Designing a nanobody against a rice PRORP domain-containing protein

The target is the pentacotripeptide-repeat region of a PRORP domain-containing protein from Oryza.

Target sequence: MVQRLVSALPLIAGYAKIGCSGKALEAFHSMLDDRIKPDEFTMAGVLSACAQLGSLEQARKVHSFIIQHRIRKNHFVLNGLVDMFAKCDDLAFARKIFDNMQWRNTECWNLMISALSTHG

Starting nanobody, numbered sequentially: QVQLVESGGGLVQAGGSLRLSCAASGSTLPRYGDGWYRQAPGKQREVVATSRILLSAKYADSVKGRFTISRDNDKNTVDLQMNNLKPEDTADYYCRALVFDDDRGVEDYWGQGTQVTVSS

Predicted structure:
Amino acid sequence: MVQRLVSALPLIAGYAKIGCSGKALEAFHSMLDDRIKPDEFTMAGVLSACAQLGSLEQARKVHSFIIQHRIRKNHFVLNGLVDMFAKCDDLAFARKIFDNMQWRNTECWNLMISALSTHG
Amino acid sequence: QVQLVESGGGLVQAGGSLRLSCAASGSTLPRYGDGWYRQAPGKQREVVATSRILLSAKYADSVKGRFTISRDNDKNTVDLQMNNLKPEDTADYYCRALVFDDDRGVEDYWGQGTQVTVSS
């Protein structure tokens, strides 16, 4: 049980990192099927996969999941949300998330600057 | 607590169609992983269809192309449209929902079941 949770977490992040977004989302759903509650590390990987896919409908669903299940919004989750919505062409919402962050690191600023430079 | 109640079962001729409905009540907690399972006499319960938040629904190989899971938010139901039914589809059909509770972890809810009989 514990070993399976550890295995799922590296798979989601690993698949997202190498651009295998579909496989990352499959791993996420296998985690849910196994009755393992996702945490902020899980969702950071899922957000990266969704950013690569660029579907705004999917982005709204994963954002709702994070809210409804009270997933902790650490810097990785917040940066992931900004990046995902920017890449899904909802720059207004990406900006809203960015503006409401209590503090922002260099990565967060780079994400927003890149999004605005593209077509902001 | 969530209460799940199935309806729509019955006797149908091979090649026919049925629509099963799973009504959910009594829950303010978010849920997902809604699915349909079946159990034929003397057999183990098997997955038929599972809705997925970020991917298309997943189906057992034996029902792909014939069955469709969908959600009706107005009626708060999860439905299973079953087309081109075969005698081997004869079973008790159960709906399932997962709820992630902050205090209790993952809770697994099942309906009472509805009987489907497909005659040749």

All structures and binding effects here are computed predictions, and however reasonable they look, none has been measured.

What does the mutation Tyr32→Leu do in the binder's CDR1? Result: The variant ranks about the same, and the parent sequence stays. Tyrosine rests against target Leu32, Phe65 and His69, while leucine keeps only the latter pair. Binder Arg96 also gains a salt bridge to target Asp33. An aromatic ring appears dispensable here.

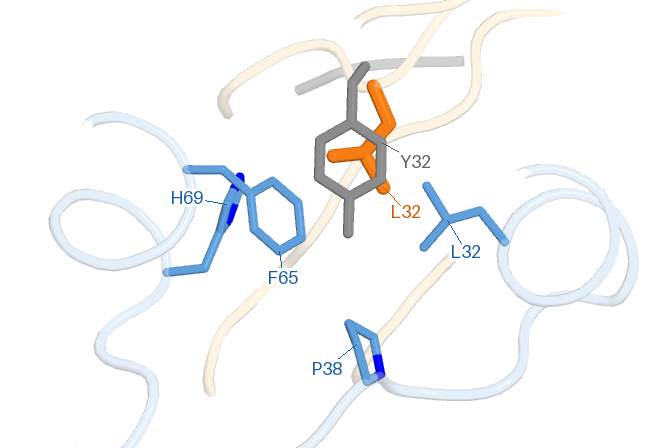
Tyr32→Leu near target Leu32, Phe65 and His69, with the old side chain gray, the new one orange and target residues blue. The close-ups each come from a single predicted structure, whose polar contacts are dashed; the text counts only contacts that most of the models share.

How does Phe100→Tyr fare in CDR3? Result: It is predicted to weaken binding. Phenylalanine nestles among target Leu32, Lys37, Pro38, Phe65 and His69. Tyrosine hydrogen-bonds to Lys37 but loses Leu32, Pro38 and Phe65, suggesting that its hydroxyl is hard to accommodate on this largely nonpolar patch.

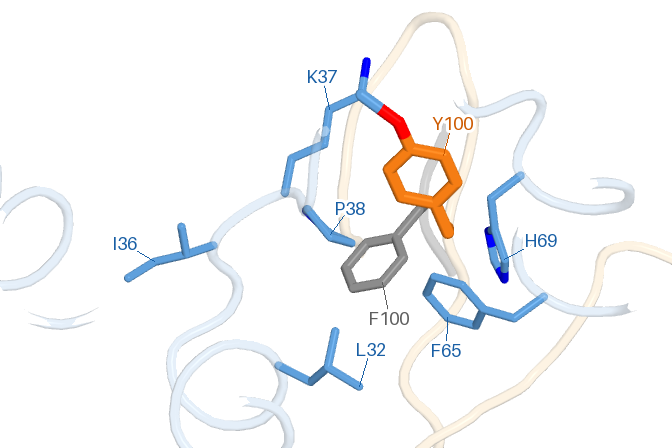
Phe100→Tyr among target Leu32, Lys37, Pro38, Phe65 and His69.

What happens with Leu55→Lys in CDR2? Result: The variant ranks far worse. Leucine lies against target Leu25, Glu26 and His29. Lysine could in principle pair with Glu26, but the complex can no longer be modelled reliably. Leucine's branched, nonpolar shape may matter more than a complementary charge.

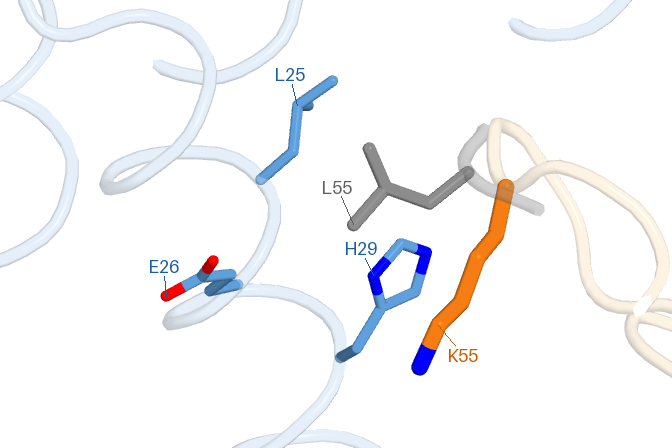
Leu55→Lys beside target Leu25, Glu26 and His29.

What about Pro30→Tyr in CDR1, Leu54→Val in CDR2 and Arg96→Tyr in CDR3 together? Result: The combination is expected to hurt. Binder Tyr30 trades proline's packing against target Gln68 and His69 for a backbone hydrogen bond to His69. Binder Tyr96 replaces a like-charge encounter with target Arg35 by a hydrogen bond. The shorter Val54 keeps its backbone bonds to target His29 and Gln58 but loses Phe28, Lys61 and Val62. Lost packing may outweigh the new bonds, though no mutation can be blamed alone.

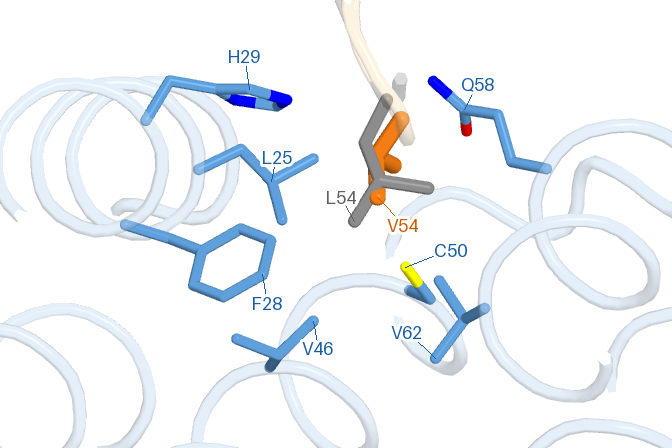
Leu54→Val with target Leu25, Phe28, His29, Gln58 and Val62.

How do Tyr32→Phe, Ile53→Val and Leu55→Arg combine across CDR1 and CDR2? Result: This variant ranks worse. Binder Phe32 loses target Phe65, while Val53 preserves isoleucine's contact with Phe65 and backbone bond to target His29. Binder Arg55 forms a salt bridge with target Glu26 and a hydrogen bond to the Gly22 backbone, but leaves Leu25. Here too, added polar contacts may not repay lost nonpolar ones.

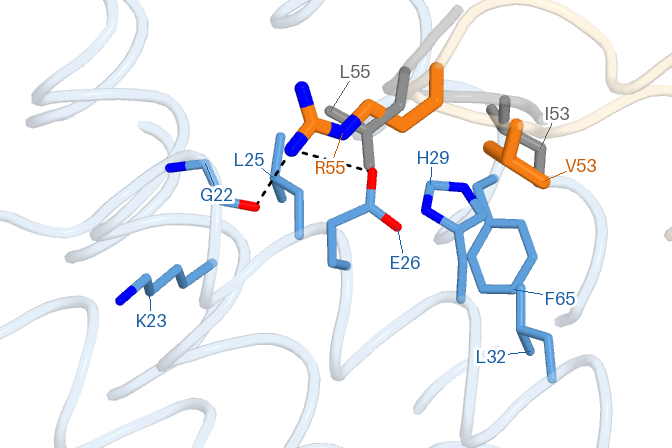
Leu55→Arg and Ile53→Val near target Gly22, Leu25, Glu26, His29 and Phe65.

What follows from Tyr32→Pro in CDR1 with Leu98→Gly and Asp108→Asn in CDR3? Result: Binding is predicted to weaken. Proline retains only target Leu32, and glycine gives up leucine's faint contact with target Leu32 and Arg35. Neutral asparagine cannot keep aspartate's salt bridge to Arg35. Binder Leu29 and Pro30 gain backbone bonds to target Gln68 and His69, apparently too little to compensate.

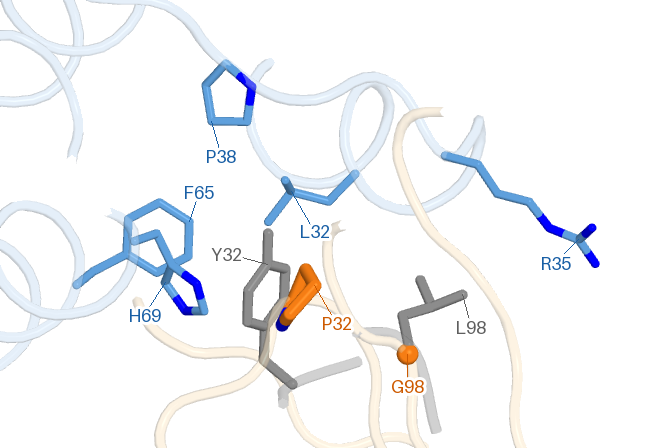
Tyr32→Pro and Leu98→Gly near target Leu32, Arg35, Phe65 and His69.

What is the effect of Leu55→Ala in CDR2? Result: It is expected to hurt badly. The model finds no dependable placement for the binder. Alanine adds no charge and simply removes most of the side chain, which suggests that leucine's coverage of target Leu25, Glu26 and His29 is itself important.

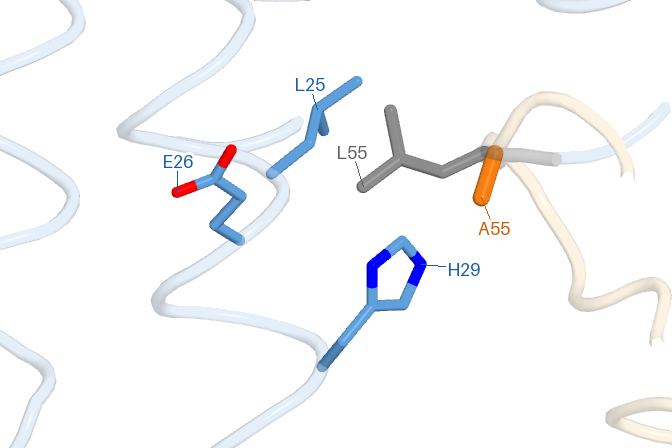
Leu55→Ala beside target Leu25, Glu26 and His29.

What does Leu98→Arg do in CDR3? Result: It is predicted to strengthen binding, and this variant becomes the parent sequence. Leucine only grazed the target, whereas arginine hydrogen-bonds to the backbone of target Leu32 and Asp33 and lies along Arg35. Binder Val106 gains a backbone bond to Arg35, and binder Arg96 no longer sits close to that charge. These gains seem to outweigh the new arginine's own repulsion from Arg35.

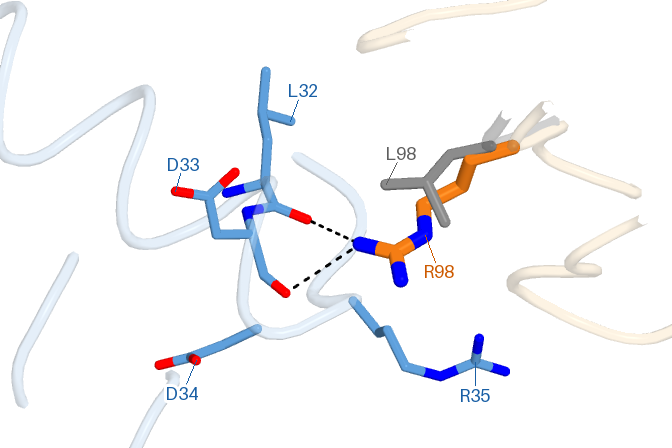
Leu98→Arg alongside target Leu32, Asp33 and Arg35.

How does the new parent sequence respond to Ile53→Asn in CDR2? Result: The variant ranks far worse. Isoleucine now sits against target Phe28 and Phe65. Asparagine keeps the backbone bond to target His29 but loses both rings, probably because a polar amide is a poor partner for them.

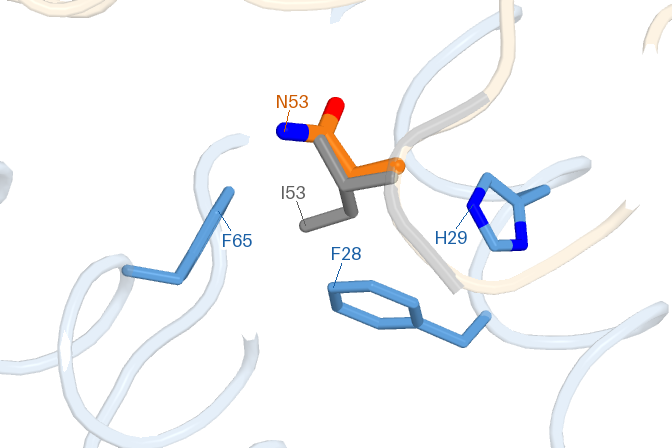
Ile53→Asn near target Phe28, His29 and Phe65.

And what of Ile53→Tyr at the same position? Result: Binding is predicted to weaken sharply. Tyrosine touches target Lys61 and Phe65 and bonds to the Lys61 backbone, but loses Phe28. Binder residues 53 and 54 both lose their backbone bonds to target His29. The large ring seems to displace the loop, at a cost that a new salt bridge from binder Arg98 to target Asp33 does not cover.

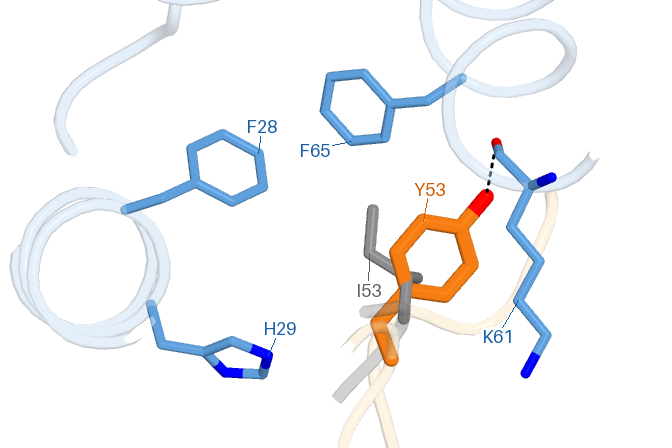
Ile53→Tyr among target Phe28, His29, Lys61 and Phe65.

What happens when Leu54→Asn in CDR2 joins Arg98→Tyr and Asp102→Trp in CDR3? Result: The set ranks far worse, with no trustworthy model of the complex. It makes the leucine amid target Leu25, Phe28 and Val62 polar, removes the arginine that bonds to the target backbone, and eliminates binder Asp102's salt bridge to target Arg70. Any of these could contribute.

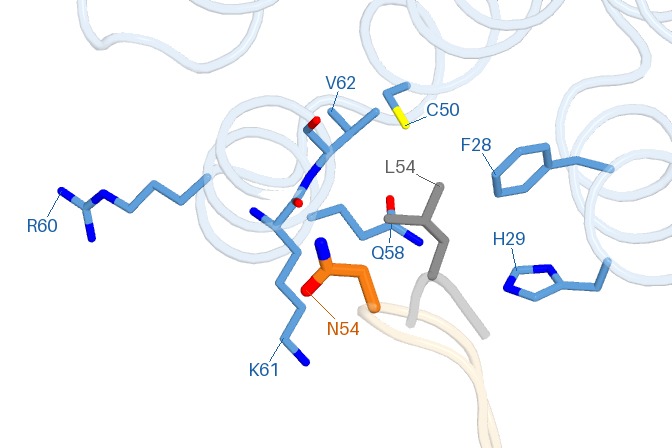
Leu54→Asn, laid onto the earlier design's pose, near target Phe28, His29, Gln58 and Val62.

How does Phe100→Arg fare in CDR3? Result: This mutation is expected to hurt. In this parent sequence, phenylalanine leans on target Lys37 and His69. Arginine bonds to the His69 backbone but brings a positive charge close to Lys37. As with tyrosine, a more polar side chain seems less suitable here.

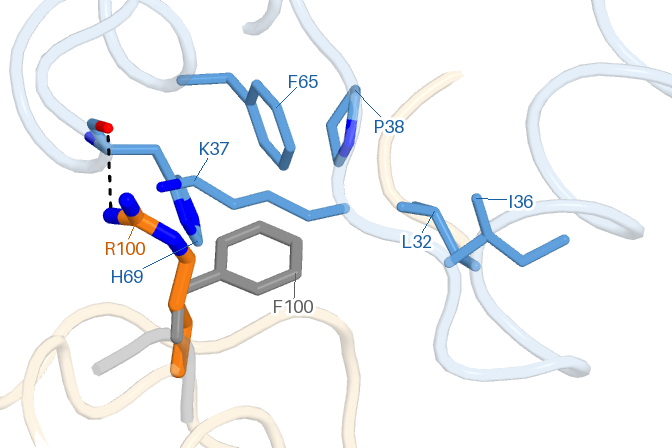
Phe100→Arg near target Lys37, Phe65 and His69.

What does Arg52→Leu do in CDR2? Result: A large loss of binding is predicted, and the binder's position becomes uncertain. Arginine forms a salt bridge with target Glu26 and rests on His29. Leucine cannot supply that charge pair, which may help hold the loop on the target.

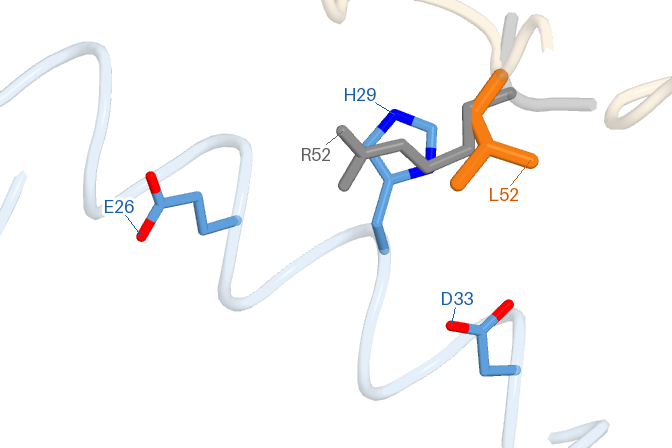
Arg52→Leu near target Glu26, His29 and Asp33.

What about Pro30→Asp and Tyr32→Arg in CDR1 with Leu54→Val in CDR2? Result: The variant ranks worse. Aspartate exchanges proline's packing for a backbone bond to target Gln68, and arginine finds no lasting contact where tyrosine met target Leu32 and His69. Valine again loses target Phe28, Lys61 and Val62. Both variants carrying it rank worse, though it never appears alone.

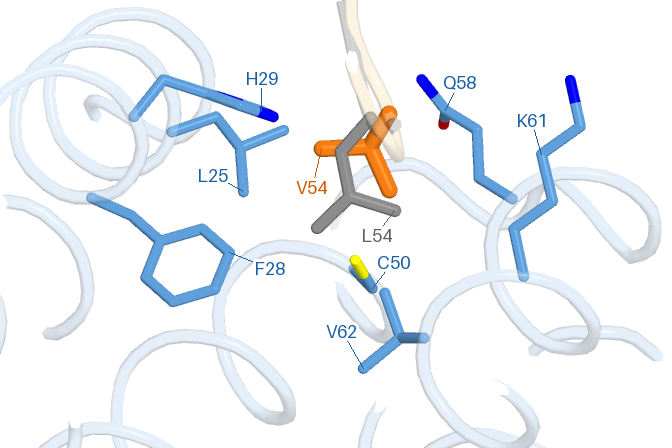
Leu54→Val with target Phe28, His29, Gln58, Lys61 and Val62.

What is the effect of Ile53→Thr in CDR2? Result: It is predicted to weaken binding. Threonine is branched like isoleucine, but smaller and polar. It only brushes target His29, Lys61 and Phe65, losing Phe28 and the backbone bond to His29. Branching alone appears insufficient.

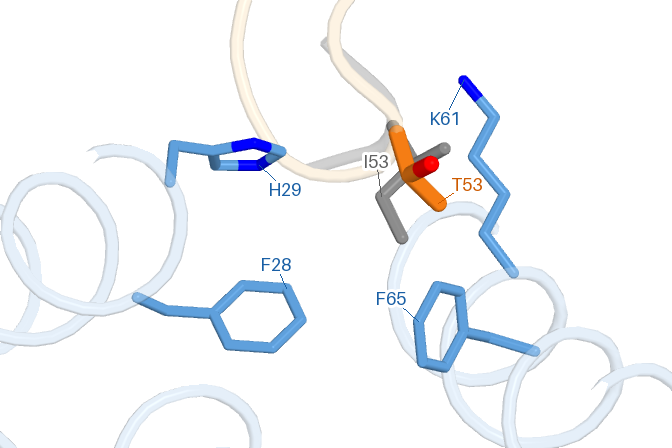
Ile53→Thr near target Phe28, His29, Lys61 and Phe65.

How do Tyr32→Phe in CDR1, Ile53→Leu in CDR2 and Val106→Ala in CDR3 work together? Result: They are expected to help, and all are carried into the parent sequence. Binder Phe32 keeps target Leu32 but releases His69. Binder Leu53 holds target Phe65 and the backbone bond to His29, exchanging Phe28 for Lys61. Binder Ala106 adds a backbone-to-backbone bond with target Arg35, perhaps because a smaller side chain allows a closer approach. Other contacts are lost, including binder Asp102's salt bridge, and the gain cannot be assigned to any single mutation.

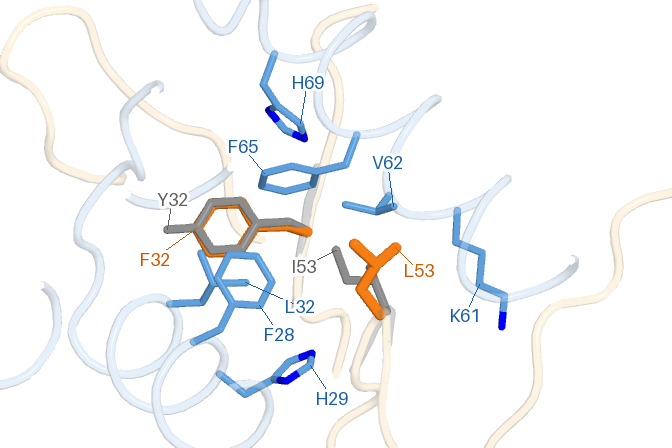
Ile53→Leu and Tyr32→Phe near target His29, Leu32, Lys61 and Phe65.

What does Arg31→Phe do in CDR1? Result: It ranks worse, so the parent sequence stays. Arginine only skims target His69, and phenylalanine only skims Gln68. Binder Phe100 shifts from target Pro38 toward Arg35 and Ile36, but the contacts do not clearly explain the decline.

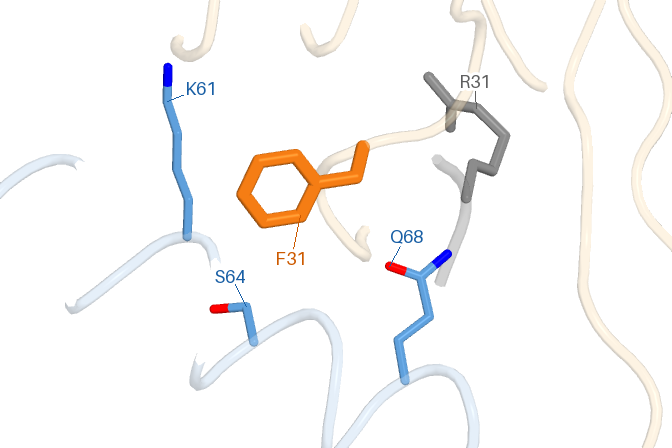
Arg31→Phe near target Lys61, Ser64 and Gln68, with the old binder laid onto the new pose.

The best design carries Tyr32→Phe, Ile53→Leu, Leu98→Arg and Val106→Ala. It ranks far better than the starting nanobody, and its interface is modelled with confidence.

Final sequence: QVQLVESGGGLVQAGGSLRLSCAASGSTLPRFGDGWYRQAPGKQREVVATSRLLLSAKYADSVKGRFTISRDNDKNTVDLQMNNLKPEDTADYYCRARVFDDDRGAEDYWGQGTQVTVSS

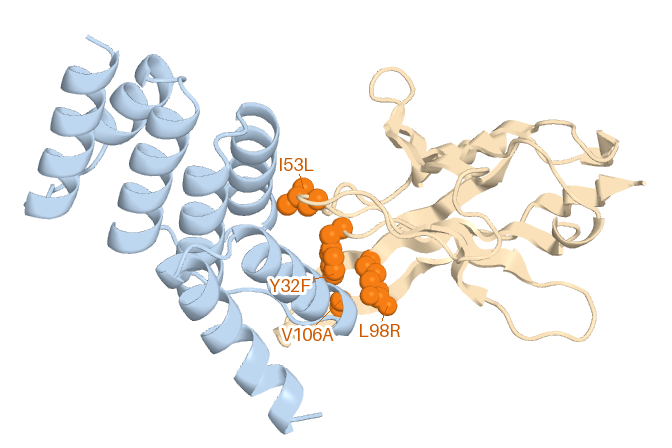
The whole final complex, with the target pale blue, the binder pale orange and side chains that differ from the start shown as orange spheres.

Against the target's helices, the predictions favor a charge pair beside a run of medium-sized aliphatic residues in CDR2. Binder Arg52 pairs with target Glu26, Leu53 meets target Lys61 and Phe65, Leu54 reaches target Phe28 and Val62, and Leu55 covers target Leu25. The backbone of this loop bonds to target His29 and Gln58. In CDR1, binder position 32 tolerates more than one hydrophobic side chain.

At the target loop around Arg35, the predictions favor backbone hydrogen bonds from binder Arg98 and Ala106, with Asp108 supplying a salt bridge and Phe100 covering the nearby nonpolar patch. They disfavor polar or oversized residues at binder position 53, replacing Arg52 with leucine, shrinking or charging Leu55, and adding polarity at position 100. Extra hydrogen bonds generally rank poorly when they come at the expense of close nonpolar packing.